A binder at this site had to recognize a surface with few large hydrophobic handles. The target, an ArsR-type helix-turn-helix protein from Spirochaetales, offered helical faces on which alanine, glycine, valine and leucine lay among lysines and other polar residues, beside a stretch of strand. The problem for a nanobody was to cover the nonpolar patches while leaving the charges and backbone groups around them with partners or with water.

The target sequence was: MEIDFAKGSLILKAIADPTRICIVHILSCDEMCVCDLQEYFKLTQPTLSHHLGQLKAVGVVTSRREGKWMYYSINRDVVKFLTGFLDSVFLPGSECLCRTLETFGTGKETSC

The starting nanobody was: EVQLVESGGGLVQAGGSLRLSCVASGIDISDDLTAWYRQPPGNERDWVATIEGSDTADADSVKGRFTVSRDNAKNTLYLQMNSLEPEDTATYYCWDSEAEIWGQGTLVTVSS

Predicted complex (target, then binder):
Amino acid sequence: MEIDFAKGSLILKAIADPTRICIVHILSCDEMCVCDLQEYFKLTQPTLSHHLGQLKAVGVVTSRREGKWMYYSINRDVVKFLTGFLDSVFLPGSECLCRTLETFGTGKETSC
Amino acid sequence: EVQLVESGGGLVQAGGSLRLSCVASGIDISDDLTAWYRQPPGNERDWVATIEGSDTADADSVKGRFTVSRDNAKNTLYLQMNSLEPEDTATYYCWDSEAEIWGQGTLVTVSS
Repeated sequence: MEIDFAKGSLILKAIADPTRICIVHILSCDEMCVCDLQEYFKLTQPTLSHHLGQLKAVGVVTSRREGKWMYYSINRDVVKFLTGFLDSVFLPGSECLCRTLETFGTGKETSC
Repeated sequence: EVQLVESGGGLVQAGGSLRLSCVASGIDISDDLTAWYRQPPGNERDWVATIEGSDTADADSVKGRFTVSRDNAKNTLYLQMNSLEPEDTATYYCWDSEAEIWGQGTLVTVSS
């Protein structure tokens, strides 16, 4: 199984922020509009919307409109991808890239 | 002054291909996180694919069929869409993280 370092990296960069990782945690419990989510932070609504936009741009959250309000929720497919990605990176149950390259000694094998 | 302009939409038969372009002006998108979204008729805007630098990620619904790319010399984001299905019918928008702006959209219609 080949590790998708590019996709994993994009998702990790989007959540590697104390505010955004807290947003992800809160939205894992229940979907929320920006106004309700704002009660957990000392942030303006535009600043919170910026963070939500960053998360949405890599698929970590999704949104739906109900009336005039936009509700955000966790994208479970992306979360499942991310947990599998981390398992692959840290738990070499499949063939480790470095052992494969080292065994054949080609020196020209694909790098990250 | 800062704007994104999508183009390349049109009517295409199922199984066909289409390439969308998003030209940025007033802002340099070369290293920005930029993304494609789509809004099917009567539905919300859904994430499609993202690029930052050379790293890409895409939604499961388009995996293997759509490819996002960027030509930094032309300040242009592309979406190559292959094996199109009627479910891909939507208005396609580009988005830039730095400016937090959307284009006006380009309509793609896939007929059976």

Numbering runs sequentially along each chain and follows no antibody scheme. All structures were computed, and every statement about binding rests on a prediction of interface quality rather than a measurement.

At the outset, nanobody framework residues Y37 and W47 lay against target residues K56 to G59, CDR2 met the helix bearing A6 to K13, and CDR3 reached H50 and A57. Each mutant was compared with the template, the best design up to that point.

The mutation D55L, in CDR2, was expected to enhance affinity. Aspartate had rested against target A6 and L10, and leucine covered the same pair, probably sparing the cost of stripping water from a carboxylate beside nonpolar groups. Nanobody D58 also gained a backbone hydrogen bond to target K7, while E52 lost contact with target L10. This mutant became the template.

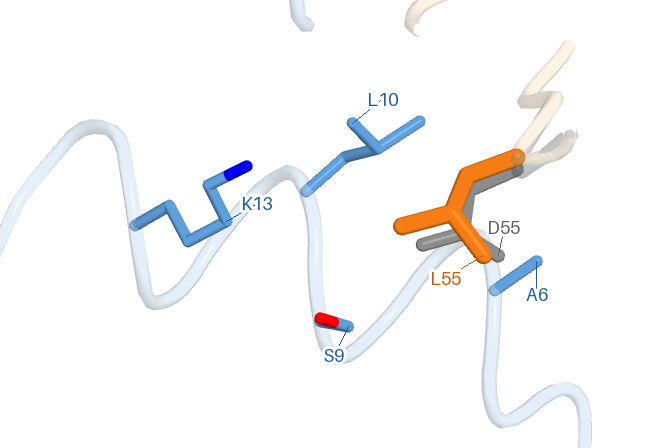
D55L is shown with target A6, S9, L10 and K13, the old side chain in gray, the new one in orange and target residues in blue. Each close-up shows one of several predicted models, with close polar atoms joined by dashes; only those that persist from model to model count as bonds in the text.

With T50S in CDR2 and E98K in CDR3, the modelled interaction got stronger. Serine kept the hydrogen bond that threonine had made to the backbone of target A57, and nanobody L33 now packed against A57 too. Neither residue at position 98 touched the target consistently. Losing a methyl group may have allowed a closer fit, but neither mutation was tested alone, so the credit could not be divided. Both entered the template.

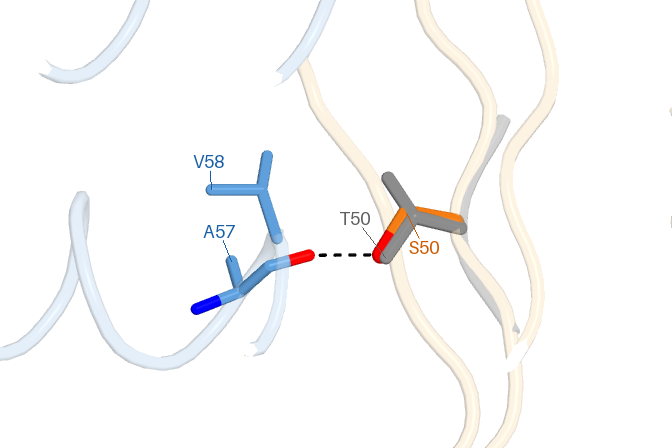
T50S is shown with target A57 and V58.

E52L, in CDR2, was predicted to reduce affinity. The glutamate had formed a salt bridge with target K13. Leucine packed against target L10 instead, and nanobody L55 came into contact with K13, but these contacts apparently did not repay the loss of the charge pair. The template kept E52.

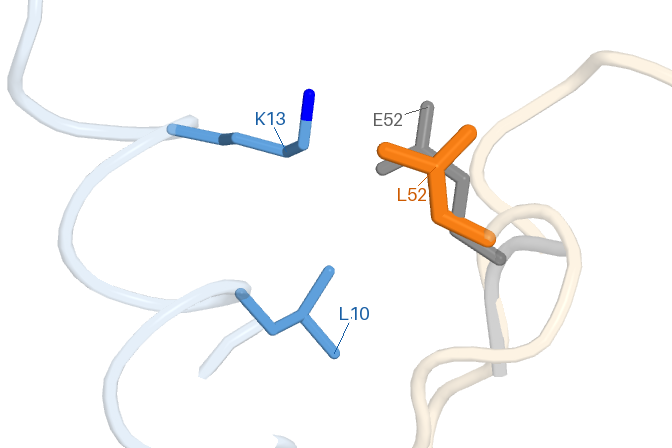
E52L is shown with target L10 and K13.

A35M, in CDR1, made the modelled interaction much weaker. Alanine had only grazed target A57, and with methionine no reliable binding arrangement emerged. The longer side chain probably had no room where the two proteins approached so closely, and it was discarded.

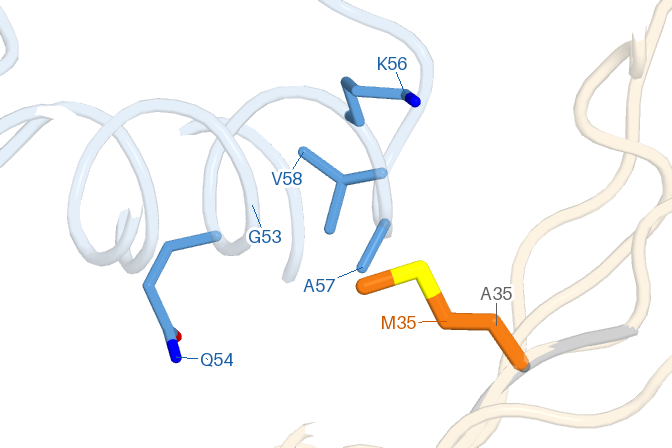
The A35M mutant is laid onto the earlier design's pose, with target G53, Q54, K56, A57 and V58.

For E52I, a large reduction in affinity was expected. The salt bridge to target K13 was again removed, and this time the complex could not be modelled with confidence. Both hydrophobic replacements thus suggested that the charge mattered, with isoleucine's branch near the backbone perhaps adding a problem of shape. The template stood.

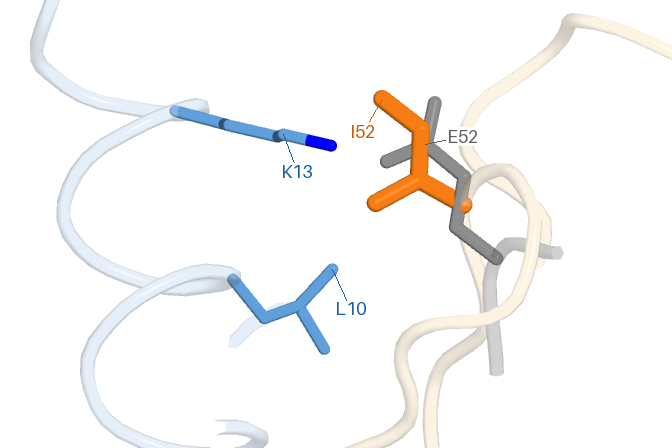
E52I is shown with target L10 and K13.

T56D, in CDR2, left predicted affinity essentially unchanged. Threonine had brushed target A6, K7 and L10, whereas aspartate made a hydrogen bond with K7 that involved only the two backbones. Nanobody L55 gained contact with target S9, and Y37 lost its hydrogen bond to the backbone of target K56. Gains and losses may have cancelled, and the mutation was not adopted.

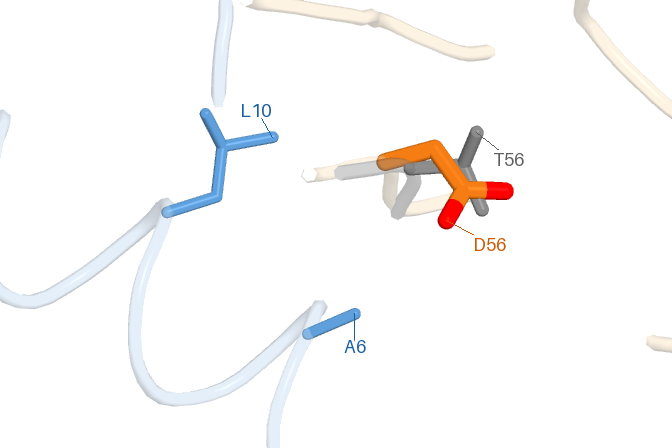
T56D is shown with target A6 and L10.

The modelled interaction became far weaker with L55V. Valine still touched target A6 and L10, and an unfavorable approach between nanobody D60 and target D77 even disappeared, so the contacts alone did not explain the result. Being shorter and branched at the beta carbon, valine may have fitted the patch or the loop less well. Leucine stayed.

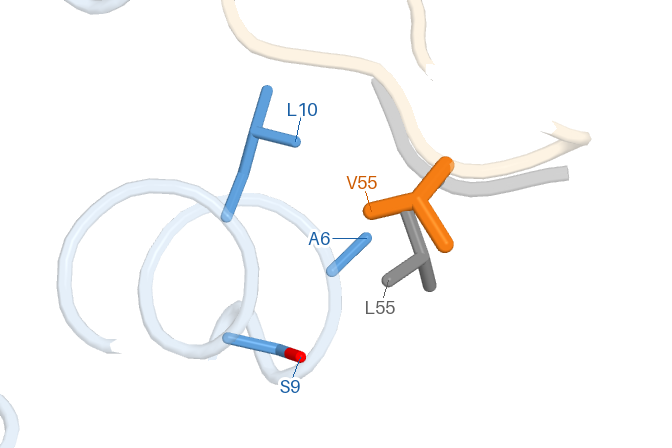
L55V is shown with target A6, S9 and L10.

T56S made no appreciable difference to expected affinity. Like threonine, serine only skimmed target A6, K7 and L10. As with aspartate, nanobody L55 reached target S9 and Y37 gave up its hydrogen bond to target K56. The threonine methyl seemed to contribute little, and the template was left alone.

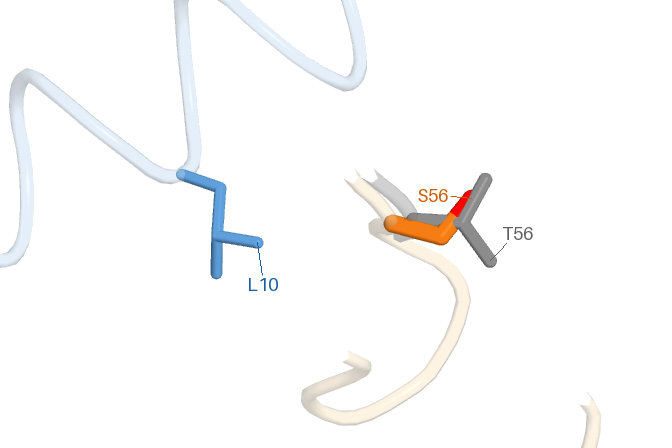
T56S is shown with target L10.

With T56W, affinity was expected to fall. Despite its size, tryptophan made only the same glancing contacts with target A6, K7 and L10, which left the loss unexplained. One possibility was that this loop position accommodated small polar residues more easily than a bulky ring with nowhere to be buried. Threonine was retained.

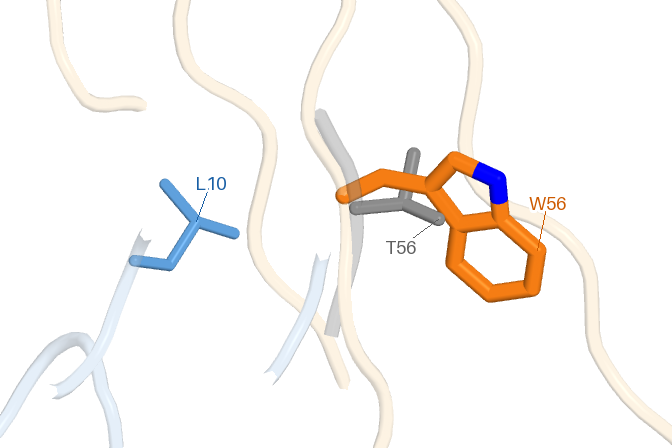
T56W is shown with target L10.

L55I was predicted to reduce affinity sharply. Isoleucine contacted target A6 and L10 as leucine had, and nanobody D60 again moved clear of target D77. Because the two side chains are isomers, size and hydrophobicity could hardly be responsible. The shared behavior of valine and isoleucine pointed instead to beta branching, which restricts backbone conformation and puts bulk near the main chain. The template was unchanged.

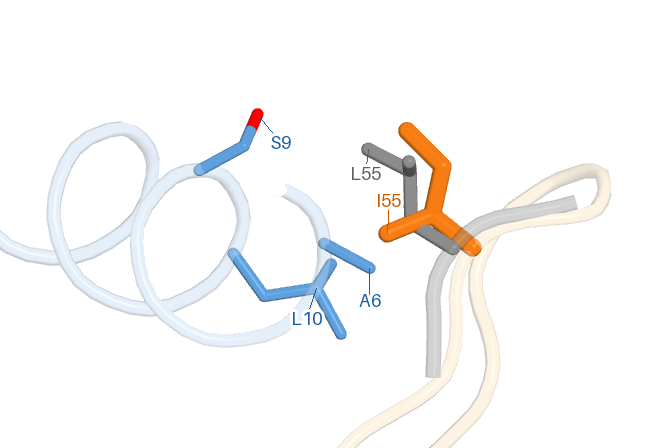
L55I is shown with target A6, S9 and L10.

L55N weakened the modelled interaction, though less than the beta-branched residues had. Asparagine remained against target A6 and L10, while nanobody Y37 lost its hydrogen bond to the backbone of target K56. Asparagine, like the original aspartate, resembles leucine in outline but has a polar tip, so the position appeared to favor both leucine's shape and its nonpolar surface. The mutation was set aside.

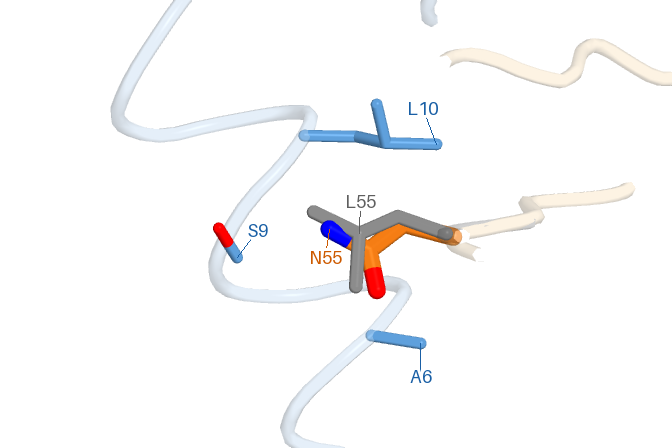
L55N is shown with target A6, S9 and L10.

Combining L33Y in CDR1 with T56V in CDR2 was expected to reduce affinity greatly. L33 had packed against target A57 and V58, and T56 had lightly touched the helix at A6, K7 and L10, but the double mutant gave no dependable model of the complex. Crowding by tyrosine was plausible, although the effect of valine could not be separated from it. Neither mutation was kept.

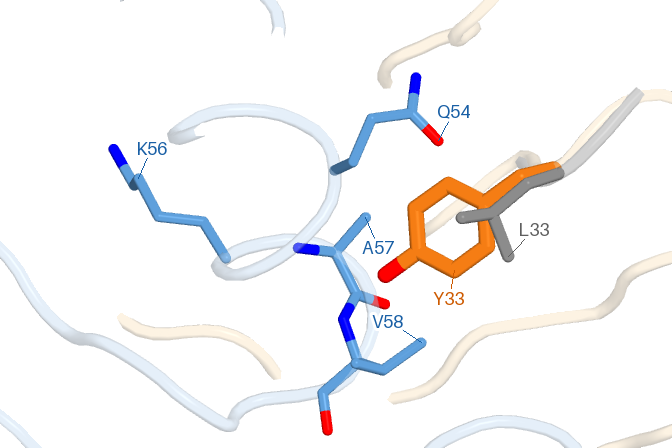
L33Y is shown with target Q54, K56, A57 and V58, the mutant laid onto the earlier design's pose.

S97N, in CDR3, gave a much weaker modelled interaction. Serine had made slight contact with target Q54, and asparagine pressed against both Q54 and A57. Meanwhile, nanobody W47 lost its packing on target A57 and W95 its packing on target G53. The larger residue may have propped the surfaces apart at the expense of the tryptophans, and the template kept serine.

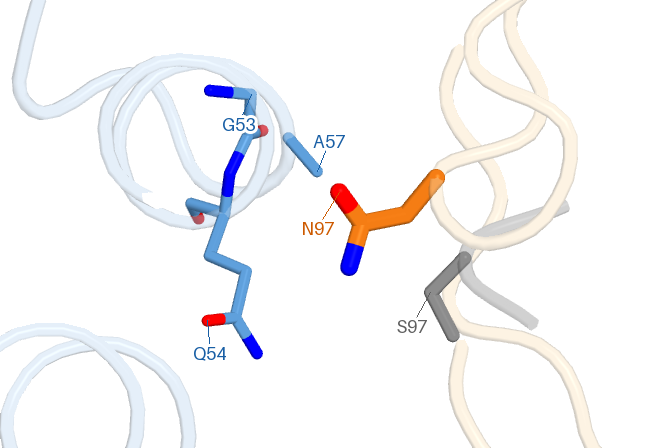
S97N is shown with target G53, Q54 and A57.

A steep loss of affinity was predicted for S97Y. The ring packed against target H50 and Q54, nanobody W47 gained contacts with target K7 and V78, and E52 touched target L10. However, Y37 and W47 lost hydrogen bonds to the backbone of target A57, and E44 lost one to that of target R65. As with asparagine, extra bulk seemed to disturb the surrounding fit, and the mutation was dropped.

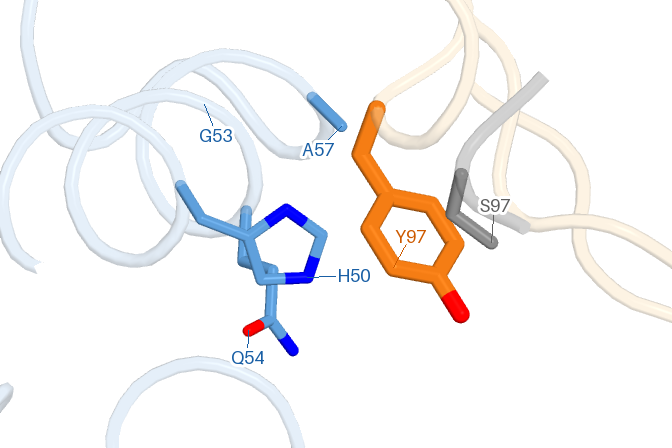
S97Y is shown with target H50, G53, Q54 and A57.

L33A strengthened the modelled interaction. Where leucine had packed against target A57 and V58, alanine scarcely reached them. Nanobody Y37 gained a hydrogen bond to the backbone of target V61, and W47 gained packing on target K7 and V78. The same three backbone hydrogen bonds were lost as with S97Y, so their loss alone could not account for that mutant's outcome. Removing bulk here probably let the framework settle more favorably, and this mutant became the template.

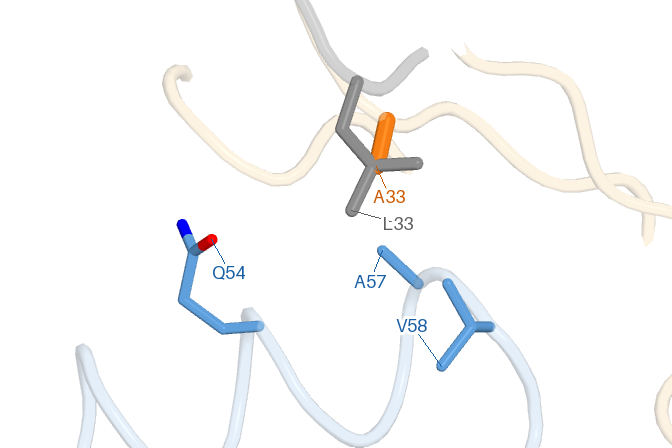
L33A is shown with target Q54, A57 and V58.

With S30K in CDR1 and D58F in CDR2, expected affinity stayed about level. Position 30 had no persistent target contact in either form, and phenylalanine preserved the hydrogen bond from position 58 to target K7, as suited a bond made by the backbone. A new salt bridge between nanobody K63 and target D4 brought no evident net benefit. The pair was not carried forward.

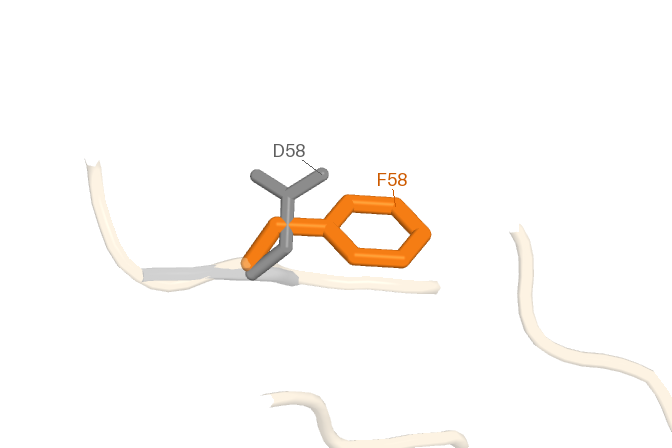
D58F is shown with no target residue close enough to be drawn.

The best design overall carried L33A, T50S, D55L and E98K. Its interface was confidently modelled, and its predicted affinity was far above that of the starting nanobody.

Its sequence was: EVQLVESGGGLVQAGGSLRLSCVASGIDISDDATAWYRQPPGNERDWVASIEGSLTADADSVKGRFTVSRDNAKNTLYLQMNSLEPEDTATYYCWDSKAEIWGQGTLVTVSS

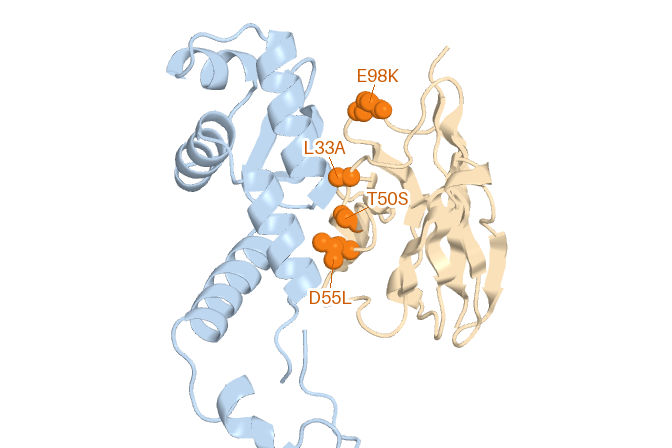
The final complex is shown with the target in pale blue, the nanobody in pale orange and side chains that differ from the start as orange spheres.

The predictions favored a binder that combined aromatic packing with small residues at the points of closest approach. Nanobody Y37, W47, W95 and W102 lay against the target segment from G53 to G59, with Y37, W95 and S50 also hydrogen-bonding to target backbone. Around them, E52 paired with target K13, D60 with target K7 and E100 with target H50. Of these supporting charges, only E52 was tested, and hydrophobic replacements were disfavored. The patch at target A6 and L10 called for leucine at nanobody position 55, in preference to polar or beta-branched residues, while position 56 accepted small polar side chains but fared worse with tryptophan. Near target Q54, A57 and V58, the models favored alanine at positions 33 and 35 and serine at 97, and larger side chains were best avoided there even when they added contacts of their own.